Redesigning a binder for the zinc-ribbon domain of a Bacteroidota transposase

One valine stands out in this site. It sits in a loop crowded with basic side chains, a small greasy knob among lysines, arginines and histidines. The target is a transposase zinc-ribbon domain-containing protein from Bacteroidota, and zinc ribbons are small folds typically held together by a bound zinc ion. Beside the loop, helices near both ends of the chain add acidic, basic and oily side chains.

Target sequence: MDEIFKIFKDIDLEAIRGMFPREEDCLKFLAQQKWKDGFVCRKCGHRNYCEGRMPSSRRCTRCKHEESAKAHTIFHHCRLPLPEAFALASVICRNPGISSYELARNLNLRQMTCWKLRKKIEECQQLLEKTEL
Starting binder sequence: QEEMENYSKEELKKMIKALANMLFQIKIDEKGKGEKPDPKDAKNVKKNFKEAKKQAKKKGVTKEEIKEMAGSYYPFVVNQ

The two are predicted to dock like this:
Amino acid sequence: MDEIFKIFKDIDLEAIRGMFPREEDCLKFLAQQKWKDGFVCRKCGHRNYCEGRMPSSRRCTRCKHEESAKAHTIFHHCRLPLPEAFALASVICRNPGISSYELARNLNLRQMTCWKLRKKIEECQQLLEKTEL
Amino acid sequence: QEEMENYSKEELKKMIKALANMLFQIKIDEKGKGEKPDPKDAKNVKKNFKEAKKQAKKKGVTKEEIKEMAGSYYPFVVNQ
């Protein structure tokens, strides 16, 4: 999670849109970040997997539990297409204190949508900052 | 669980880091405005984390190494 925020903070919106133009690009990135230390099945703890049905999903070879790349990330249950969600996350990370109104206006999104993702990002960042010192 | 006995010291260290990250994400999801995580998933992740620590300690992984592997997530998982 903290490496995702570093990337979103350090790379401008134009670069984010170029790196993540499609849903598949976003899912591949999320899978690479979430499972960078190897796969662990949430159900049984098994380390081996095969490809799941969805792009960049993983299926435990022991208990057959399948996990999407998006699961247990800040984008879980996000209703935006992932490229738009990545753009929104980038603006939030680069502009601490930006209002949901300004986000919605700048990105042509609904204010409530911006508010939900901003709150989730802020809560995650606050918890991470408490442990770094 | 019994299969963790067969994992190497280094594999168990990686599992501890991955499971600590999972516990942190469950905590974030529980606090968020979206859909809440399945309570069974939280229970299973906690169980797997405890077992991985147990097996790692049997193979000589120190408490300090476990703290290093858990990293930023250690305060959230230290009593698991």
């Amino acid at each position: 999670m903290d490496e995702i925020f570093k990337i979103f903070k350090d790379i401008d919106l134009e670069a984010i849109r170029g790196m993540f133009p499609r849903e598949e690009d976003c899912l591949k990135f999320l899978a690479q970040q979430k499972w960078k230390d190897g796969f662990v099945c949430r159900k049984c703890g098994h380390r081996n997997y095969c490809e799941g049905r969805m792009p960049s999903s993983r299926r435990c070879t022991r208990c057959k539990h399948e996990e999407s790349a998006k699961a247990h990330t800040i984008f879980h249950h996000c209703r935006l297409p992932l490229p738009e969600a990545f753009a929104l996350a980038s603006v939030i990370c680069r502009n601490p204190g930006i209002s949901s109104y300004e986000l919605a206006r700048n990105l042509n999104l609904r204010q409530m949508t911006c508010w939900k993702l901003r709150k989730k990002i802020e809560e995650c960042q606050q918890l991470l900052e408490k442990t770094e010192l | 669980q019994e299969e963790m006995e067969n994992y190497s010291k280094e594999e168990l260290k990686k599992m501890i880091k991955a499971l600590a990250n999972m516990l942190f994400q469950i905590k974030i999801d529980e606090k968020g405005k979206g859909e809440k995580p399945d309570p069974k998933d939280a229970k299973n992740v906690k169980k797997n984390f405890k077992e991985a620590k147990k097996q790692a300690k049997k193979k000589g992984v120190t408490k300090e190494e476990i703290k290093e592997m858990a990293g930023s997530y250690y305060p959230f998982v230290v009593n698991q």

The valine is Val40. In the starting model, Met15, Ala18, Leu19 and Met22 of the binder's second helix lay against it. Further along that helix, Phe24 and Ile28 reached the target's Cys124 and Leu127, while the binder's Glu3 paired with the target's Arg62. Structures and outcomes alike were computed, by modelling each interface and judging the model, and nothing was measured. Each variant below was compared with the working design, meaning the best one so far.

Variant 1. Think of tyrosine in place of Asn21 as a predicted upgrade to binding. The mutation, on the binder's second helix, entered the working design. Asn21 had only grazed the target's Met1 and Lys34. Tyr21 hydrogen-bonded to the backbone of Met1 and packed against that residue, probably because its larger aromatic ring offered more surface. Nearby, binder Gln25 gained hydrogen bonds to Arg42 and the backbone of His72, while binder Asp29 lost its salt bridge with Lys120.

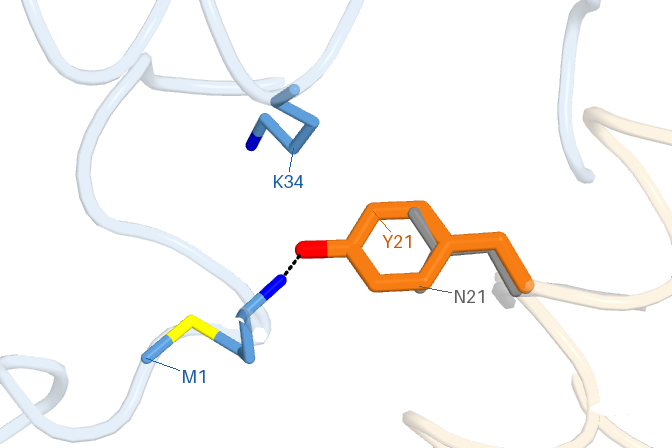
Tyrosine in place of Asn21, near target Met1 and Lys34 (old side chain gray, new one orange, target residues blue). In every panel, a dashed line is a polar contact in that particular model; the text counts only contacts that most of the models share.

Variant 2. Record for glycine in place of Met15 together with leucine in place of Lys17, both on the second helix. Predicted outcome: large loss of affinity. The working design stayed unchanged. Met15 had packed on the target's Val40 and Arg47, and Lys17 had paired with Asp37. The new model was too uncertain to show replacement contacts. Glycine has no side chain to pack and leucine no charge to pair, which may explain the drop, though the two mutations were not separated.

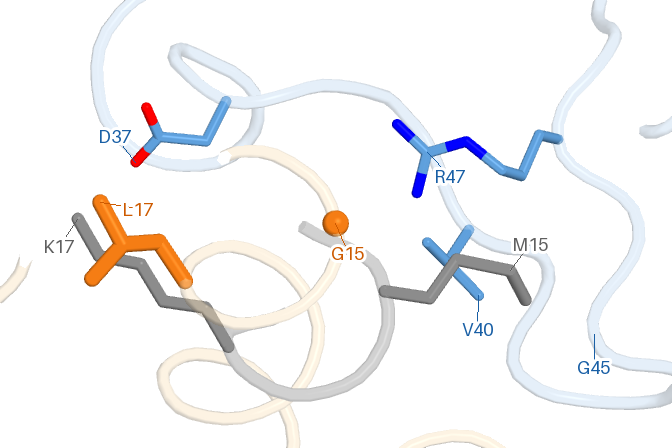
Glycine in place of Met15 and leucine in place of Lys17, with target Asp37, Val40, Gly45 and Arg47.

Variant 3. Carrying tryptophan in place of Leu19, the binder was predicted to bind far worse than the working design, so leucine stayed. Leu19 sits on the second helix and had packed on the target's Val40. The tryptophan model gave no dependable placement, so its contacts cannot be read. Since this was a single mutation, the loss belongs to it, and the likeliest reason is that the side chain was too bulky for the space.

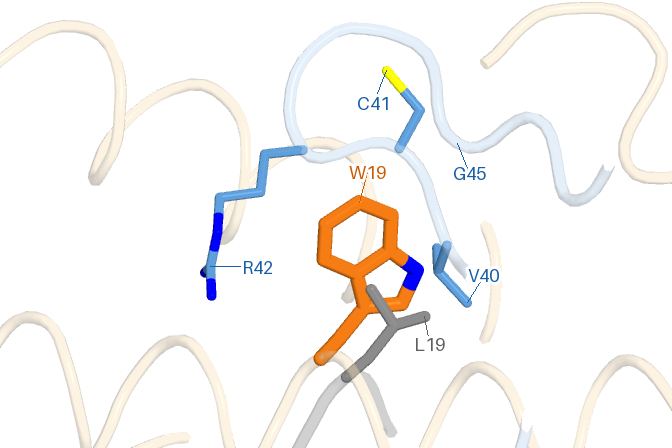
Tryptophan in place of Leu19, with target Val40, Cys41, Arg42 and Gly45.

Variant 4. Think of four mutations made together, aspartate in place of Glu11, leucine in place of Met15, leucine in place of Glu35 and isoleucine in place of Val45, as a predicted downgrade to binding. None was kept. On the second helix, Glu11 had paired with the target's Arg47 and Met15 had packed on Val40 and Arg47. In the loop that follows, Glu35 had hydrogen-bonded to His77. On the third helix, Val45 had packed on Arg42. The new interface could not be modelled with confidence. Losing the charge of Glu35 may have contributed, but the blame cannot be divided.

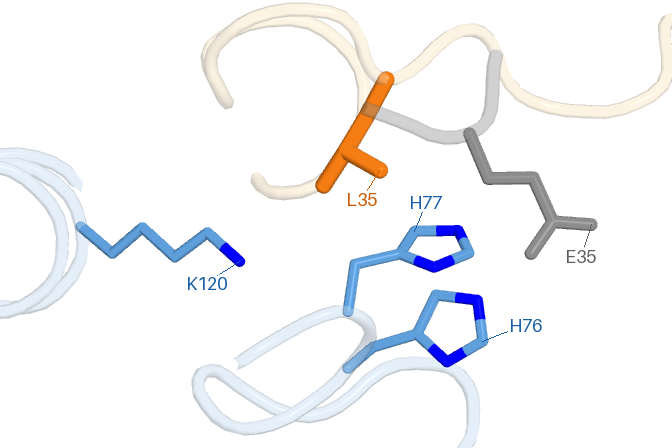
Leucine in place of Glu35, laid onto the earlier design's pose, with target His76, His77 and Lys120.

Variant 5. Record for lysine in place of Glu35, in the loop after the second helix. Predicted outcome: loss of affinity. Glutamate stayed. It had packed on the target's His76 and His77 and hydrogen-bonded to His77, whereas Lys35 held no lasting contact. This mutation stood alone, and a positive charge in place of a negative one probably suits this histidine-rich, basic patch poorly. Elsewhere, binder Tyr21 gained packing on Lys34 and binder Lys31 lost its packing on Leu127.

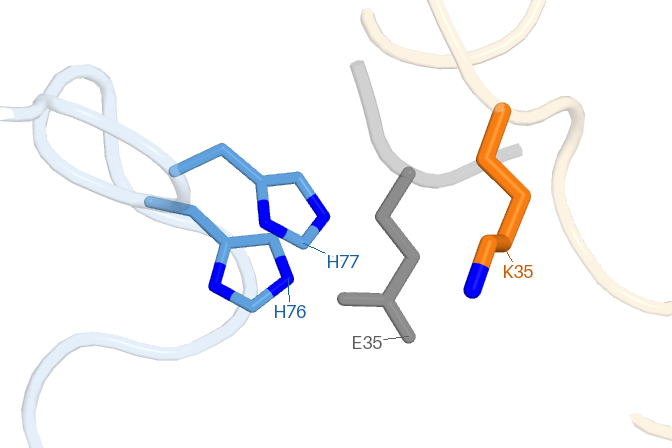
Lysine in place of Glu35, beside target His76 and His77.

Variant 6. Carrying phenylalanine in place of Tyr7, glutamine in place of Lys17, serine in place of Lys31 and lysine in place of Asn44, the binder was predicted to bind far worse than the working design, which was left as it was. Tyr7, in a loop, had packed on the target's Arg47. On the second helix, Lys17 had paired with Asp37 and Lys31 had packed on Leu127. On the third, Asn44 had packed on Lys43. The replacements' positions were unreliable. Glutamine's lack of charge at position 17 is one plausible cause among four changes.

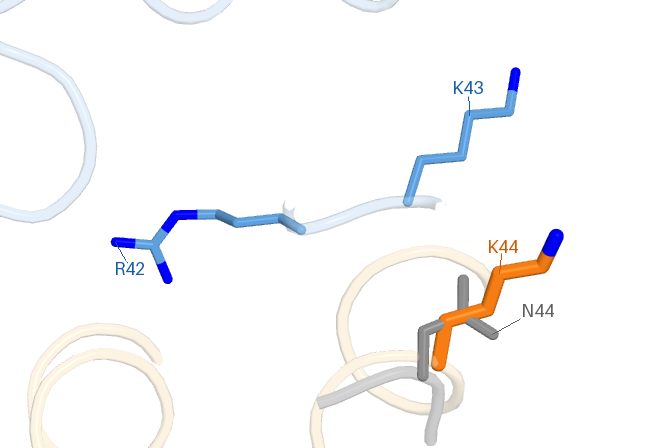
Lysine in place of Asn44, with target Arg42 and Lys43.

Variant 7. Think of tryptophan in place of Met22 as a large predicted downgrade to binding. Methionine was retained. From the second helix it had packed on the target's Val40 and Arg42, and the model with Trp22 was too unsure to say what took over. With no other mutation present, the loss is tied to this one. Tryptophan's rigid bulk was probably harder to fit than flexible methionine.

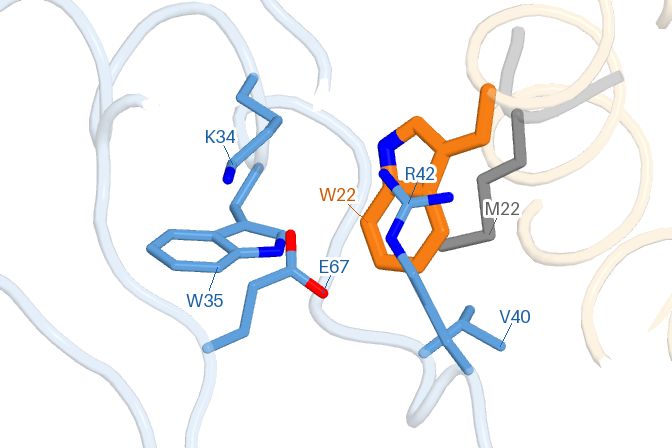
Tryptophan in place of Met22, with target Lys34, Trp35, Val40, Arg42 and Glu67.

Variant 8. Record for valine in place of Ala18 together with alanine in place of Pro75. Predicted outcome: no real change in affinity. Neither mutation was carried forward. On the second helix, Val18 packed on the target's Asp37 and Val40, where Ala18 had made only slight contact with Val40. On the last helix, Ala75 kept a mere brush with Thr131, which Pro75 had packed against. A gain at one site may have offset a loss at the other, but the pair was not split.

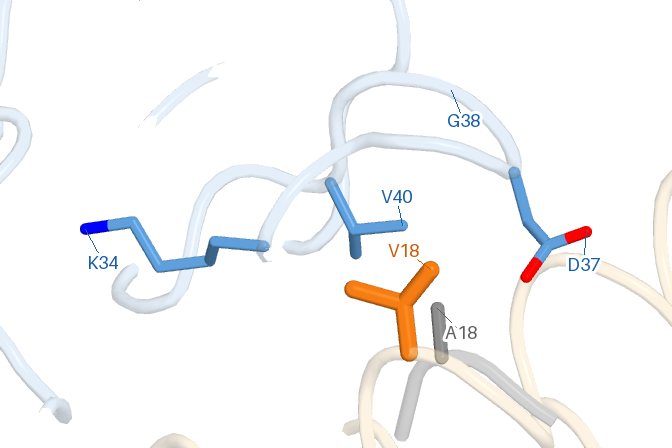
Valine in place of Ala18, with target Lys34, Asp37, Gly38 and Val40.

Variant 9. Carrying valine in place of Gly32, the binder was predicted to bind far better than the working design, and the mutation was adopted. Gly32, near the end of the second helix, had made no steady contact with the target. Val32 packed on Lys120, Glu123 and Cys124. The simplest inference is that a compact side chain filled space that glycine had left empty. The surroundings shifted too: binder Ile28 moved from Leu127 to Met1, and binder Lys33 hydrogen-bonded to the backbone of Thr73.

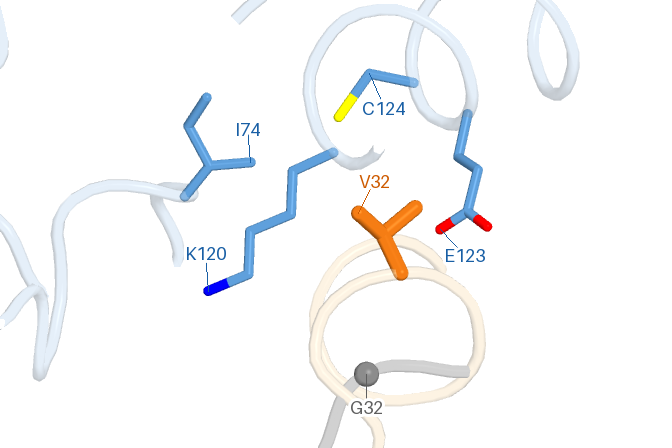
Valine in place of Gly32, with the old binder laid onto the new pose and target Ile74, Lys120, Glu123 and Cys124.

Variant 10. Think of glutamine in place of Met22, methionine in place of Ile28, arginine in place of Lys47 and lysine in place of Ser72, taken together, as a predicted upgrade to binding. All four joined the working design. On the second helix, Gln22 gave up packing on the target's Val40 for a hydrogen bond to its backbone, still packing on Arg42, and Met28 added His72 and Thr73 to the Met1 and Cys124 contacts of Ile28. On the third helix, the binder's Arg47 hydrogen-bonded to the backbone of target Lys43. In a later loop, Lys72 paired with Asp2, though close to Lys6. Opposite charges may have helped there, but no single mutation can claim the gain.

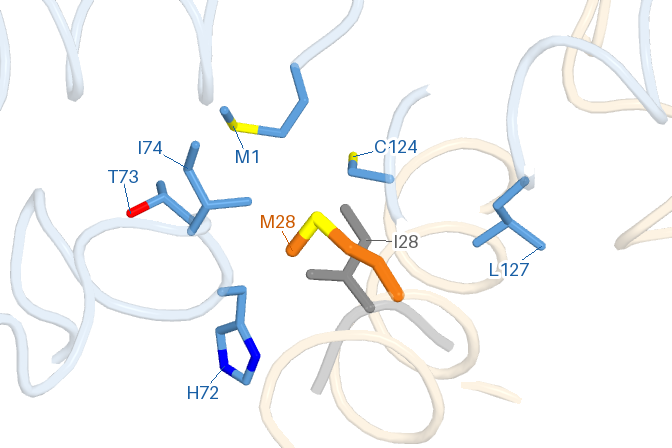
Methionine in place of Ile28, with target Met1, His72, Thr73, Ile74, Cys124 and Leu127.

Variant 11. Record for glutamate in place of Asp41 together with isoleucine in place of Phe76. Predicted outcome: loss of affinity. Both were dropped. Glu41, on the third helix, kept the salt bridge with the target's Arg42 and added a hydrogen bond to His72. Ile76, on the last helix, held Thr131 but lost the packing on Leu127 that Phe76 had made. Losing the broad aromatic ring may explain the result, though the test did not isolate it.

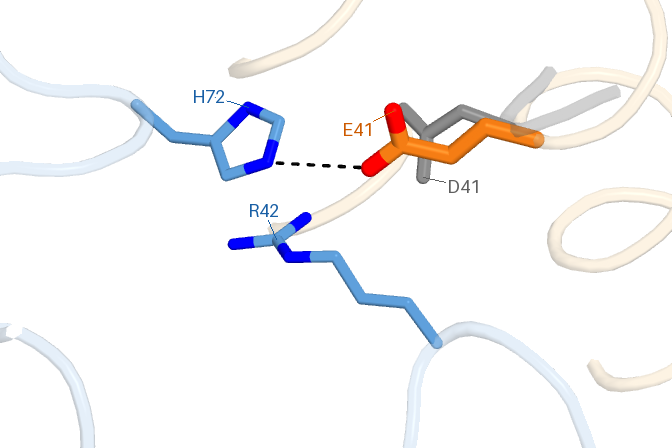
Glutamate in place of Asp41, with target Arg42 and His72.

Variant 12. Carrying proline in place of Ala18 and methionine in place of Lys33, the binder was predicted to bind better than the working design, and both mutations were kept. Both sites are on the second helix. Pro18 packed on the target's Asp37 and Val40, which Ala18 had only skimmed. Lys33 had packed on His76, and Met33 reached Ile74 and Lys120 as well. The added nonpolar surface is a reasonable explanation, shared between the two. The binder's Glu11 also regained its salt bridge with the target's Arg47.

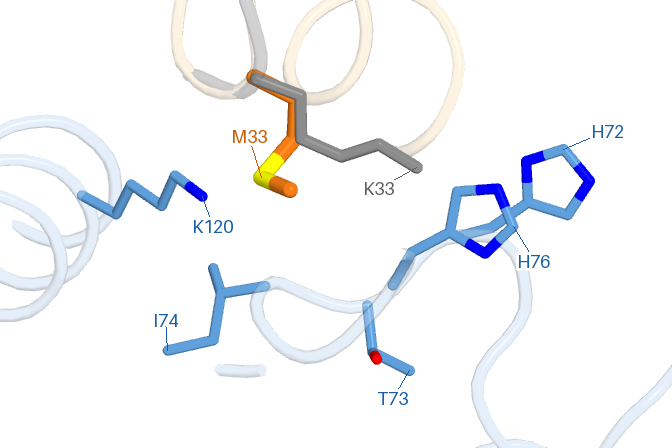
Methionine in place of Lys33, with target His72, Thr73, Ile74, His76 and Lys120.

Variant 13. Think of histidine in place of Gln25 together with threonine in place of Met28 as a predicted downgrade to binding. The working design kept its glutamine and methionine. Both sites lie on the second helix. His25 still packed on the target's His72 but lost the hydrogen bond to Arg42. Thr28 held Cys124 and touched Leu127, yet gave up His72 and Thr73. Threonine's shorter side chain may account for part of the loss, but the share of each mutation is unknown.

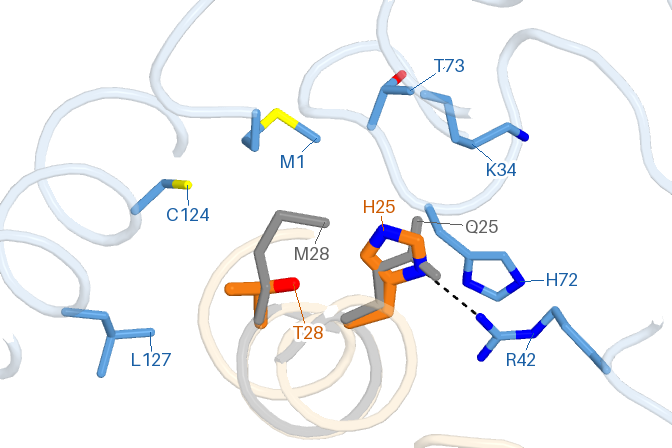
Histidine in place of Gln25 and threonine in place of Met28, with target Met1, Lys34, Arg42, His72, Thr73, Cys124 and Leu127.

Variant 14. Record for tyrosine in place of the binder's Arg47, on the third helix. Predicted outcome: no real change in affinity. Arginine stayed. Its hydrogen bond to the backbone of target Lys43 vanished, and Tyr47 found no steady partner. As a lone mutation, this suggests that the lost bond contributed little to the predicted binding.

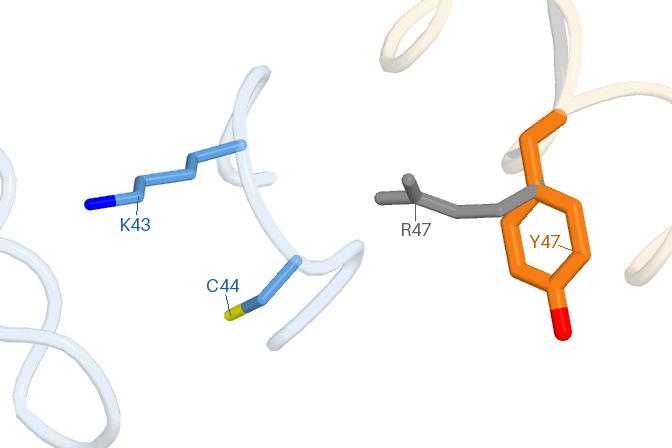
Tyrosine in place of the binder's Arg47, with target Lys43 and Cys44.

Variant 15. Carrying methionine in place of Lys14 and alanine in place of Met33, the binder was predicted to bind about as well as the working design, and neither mutation was adopted. Both sites are on the second helix. Position 14 made the same slight contact with the target's Asp37 and Arg47 either way. Ala33 lost all of Met33's packing on Ile74, His76 and Lys120, as its small size would suggest. The contacts do not explain why this cost so little.

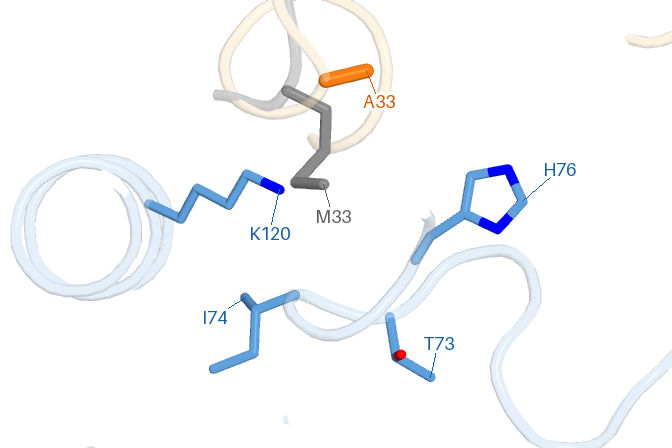
Alanine in place of Met33, with target Thr73, Ile74, His76 and Lys120.

Variant 16. Think of alanine in place of Pro18, asparagine in place of Tyr21, methionine in place of Gln22 and lysine in place of Met33, all on the second helix, as together a predicted downgrade to binding. The working design stood. These mutations restored the starting residues. Ala18 and Asn21 made only slight contacts, Met22 packed on the target's Val40 and Arg42 without the backbone hydrogen bond, and Lys33 exchanged its packing for a hydrogen bond to the backbone of Thr73. Reduced packing surface at 18 and 21 may have mattered, but the four were not separated.

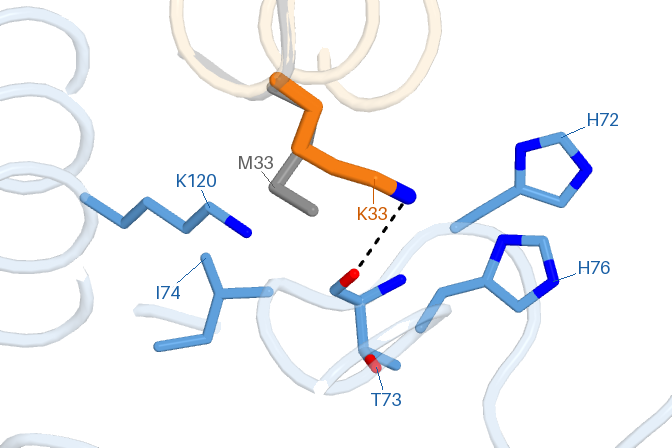
Lysine in place of Met33, with target His72, Thr73, Ile74, His76 and Lys120.

The overall best was therefore the design from variant 12, predicted to bind far better than the start. It carried Pro18, Tyr21, Gln22, Met28, Val32, Met33, Arg47 and Lys72.

Final binder sequence: QEEMENYSKEELKKMIKPLAYQLFQIKMDEKVMGEKPDPKDAKNVKRNFKEAKKQAKKKGVTKEEIKEMAGKYYPFVVNQ

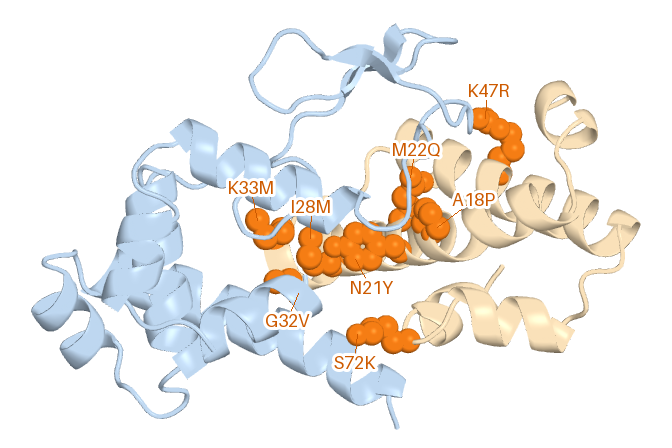
The whole final complex, target pale blue and binder pale orange, with the side chains that differ from the start as orange spheres.

What does this target want from a binder? The predictions favor a second helix that carries most of the interface. The clearest lesson is at position 32, where valine alone brought a large predicted gain by packing beside Lys120, Glu123 and Cys124. Tyrosine at 21, reaching Met1, was also favored on its own.

Around Val40, the predictions favor side chains of moderate size. Leucine suited position 19, and either methionine or glutamine was workable at 22, but tryptophan at either site was strongly disfavored. Proline at 18 and methionine at 28 belonged to improved designs, though always alongside other mutations, so their own worth is less certain.

Charge should be matched to its surroundings. A glutamate at 35 suited the histidines at 76 and 77, and replacing it with lysine was predicted to hurt. Lysine at 17, facing Asp37, looks worth keeping, as both variants that removed it fell sharply, but each carried other changes. Lysine at 72 may help through Asp2, with the same doubt.

Some contacts appear to be optional. Arginine at 47 could become tyrosine, and methionine at 33 could become alanine alongside a change at 14, with little predicted cost. A new contact in a model is thus a reason to test a mutation, not proof that it helps.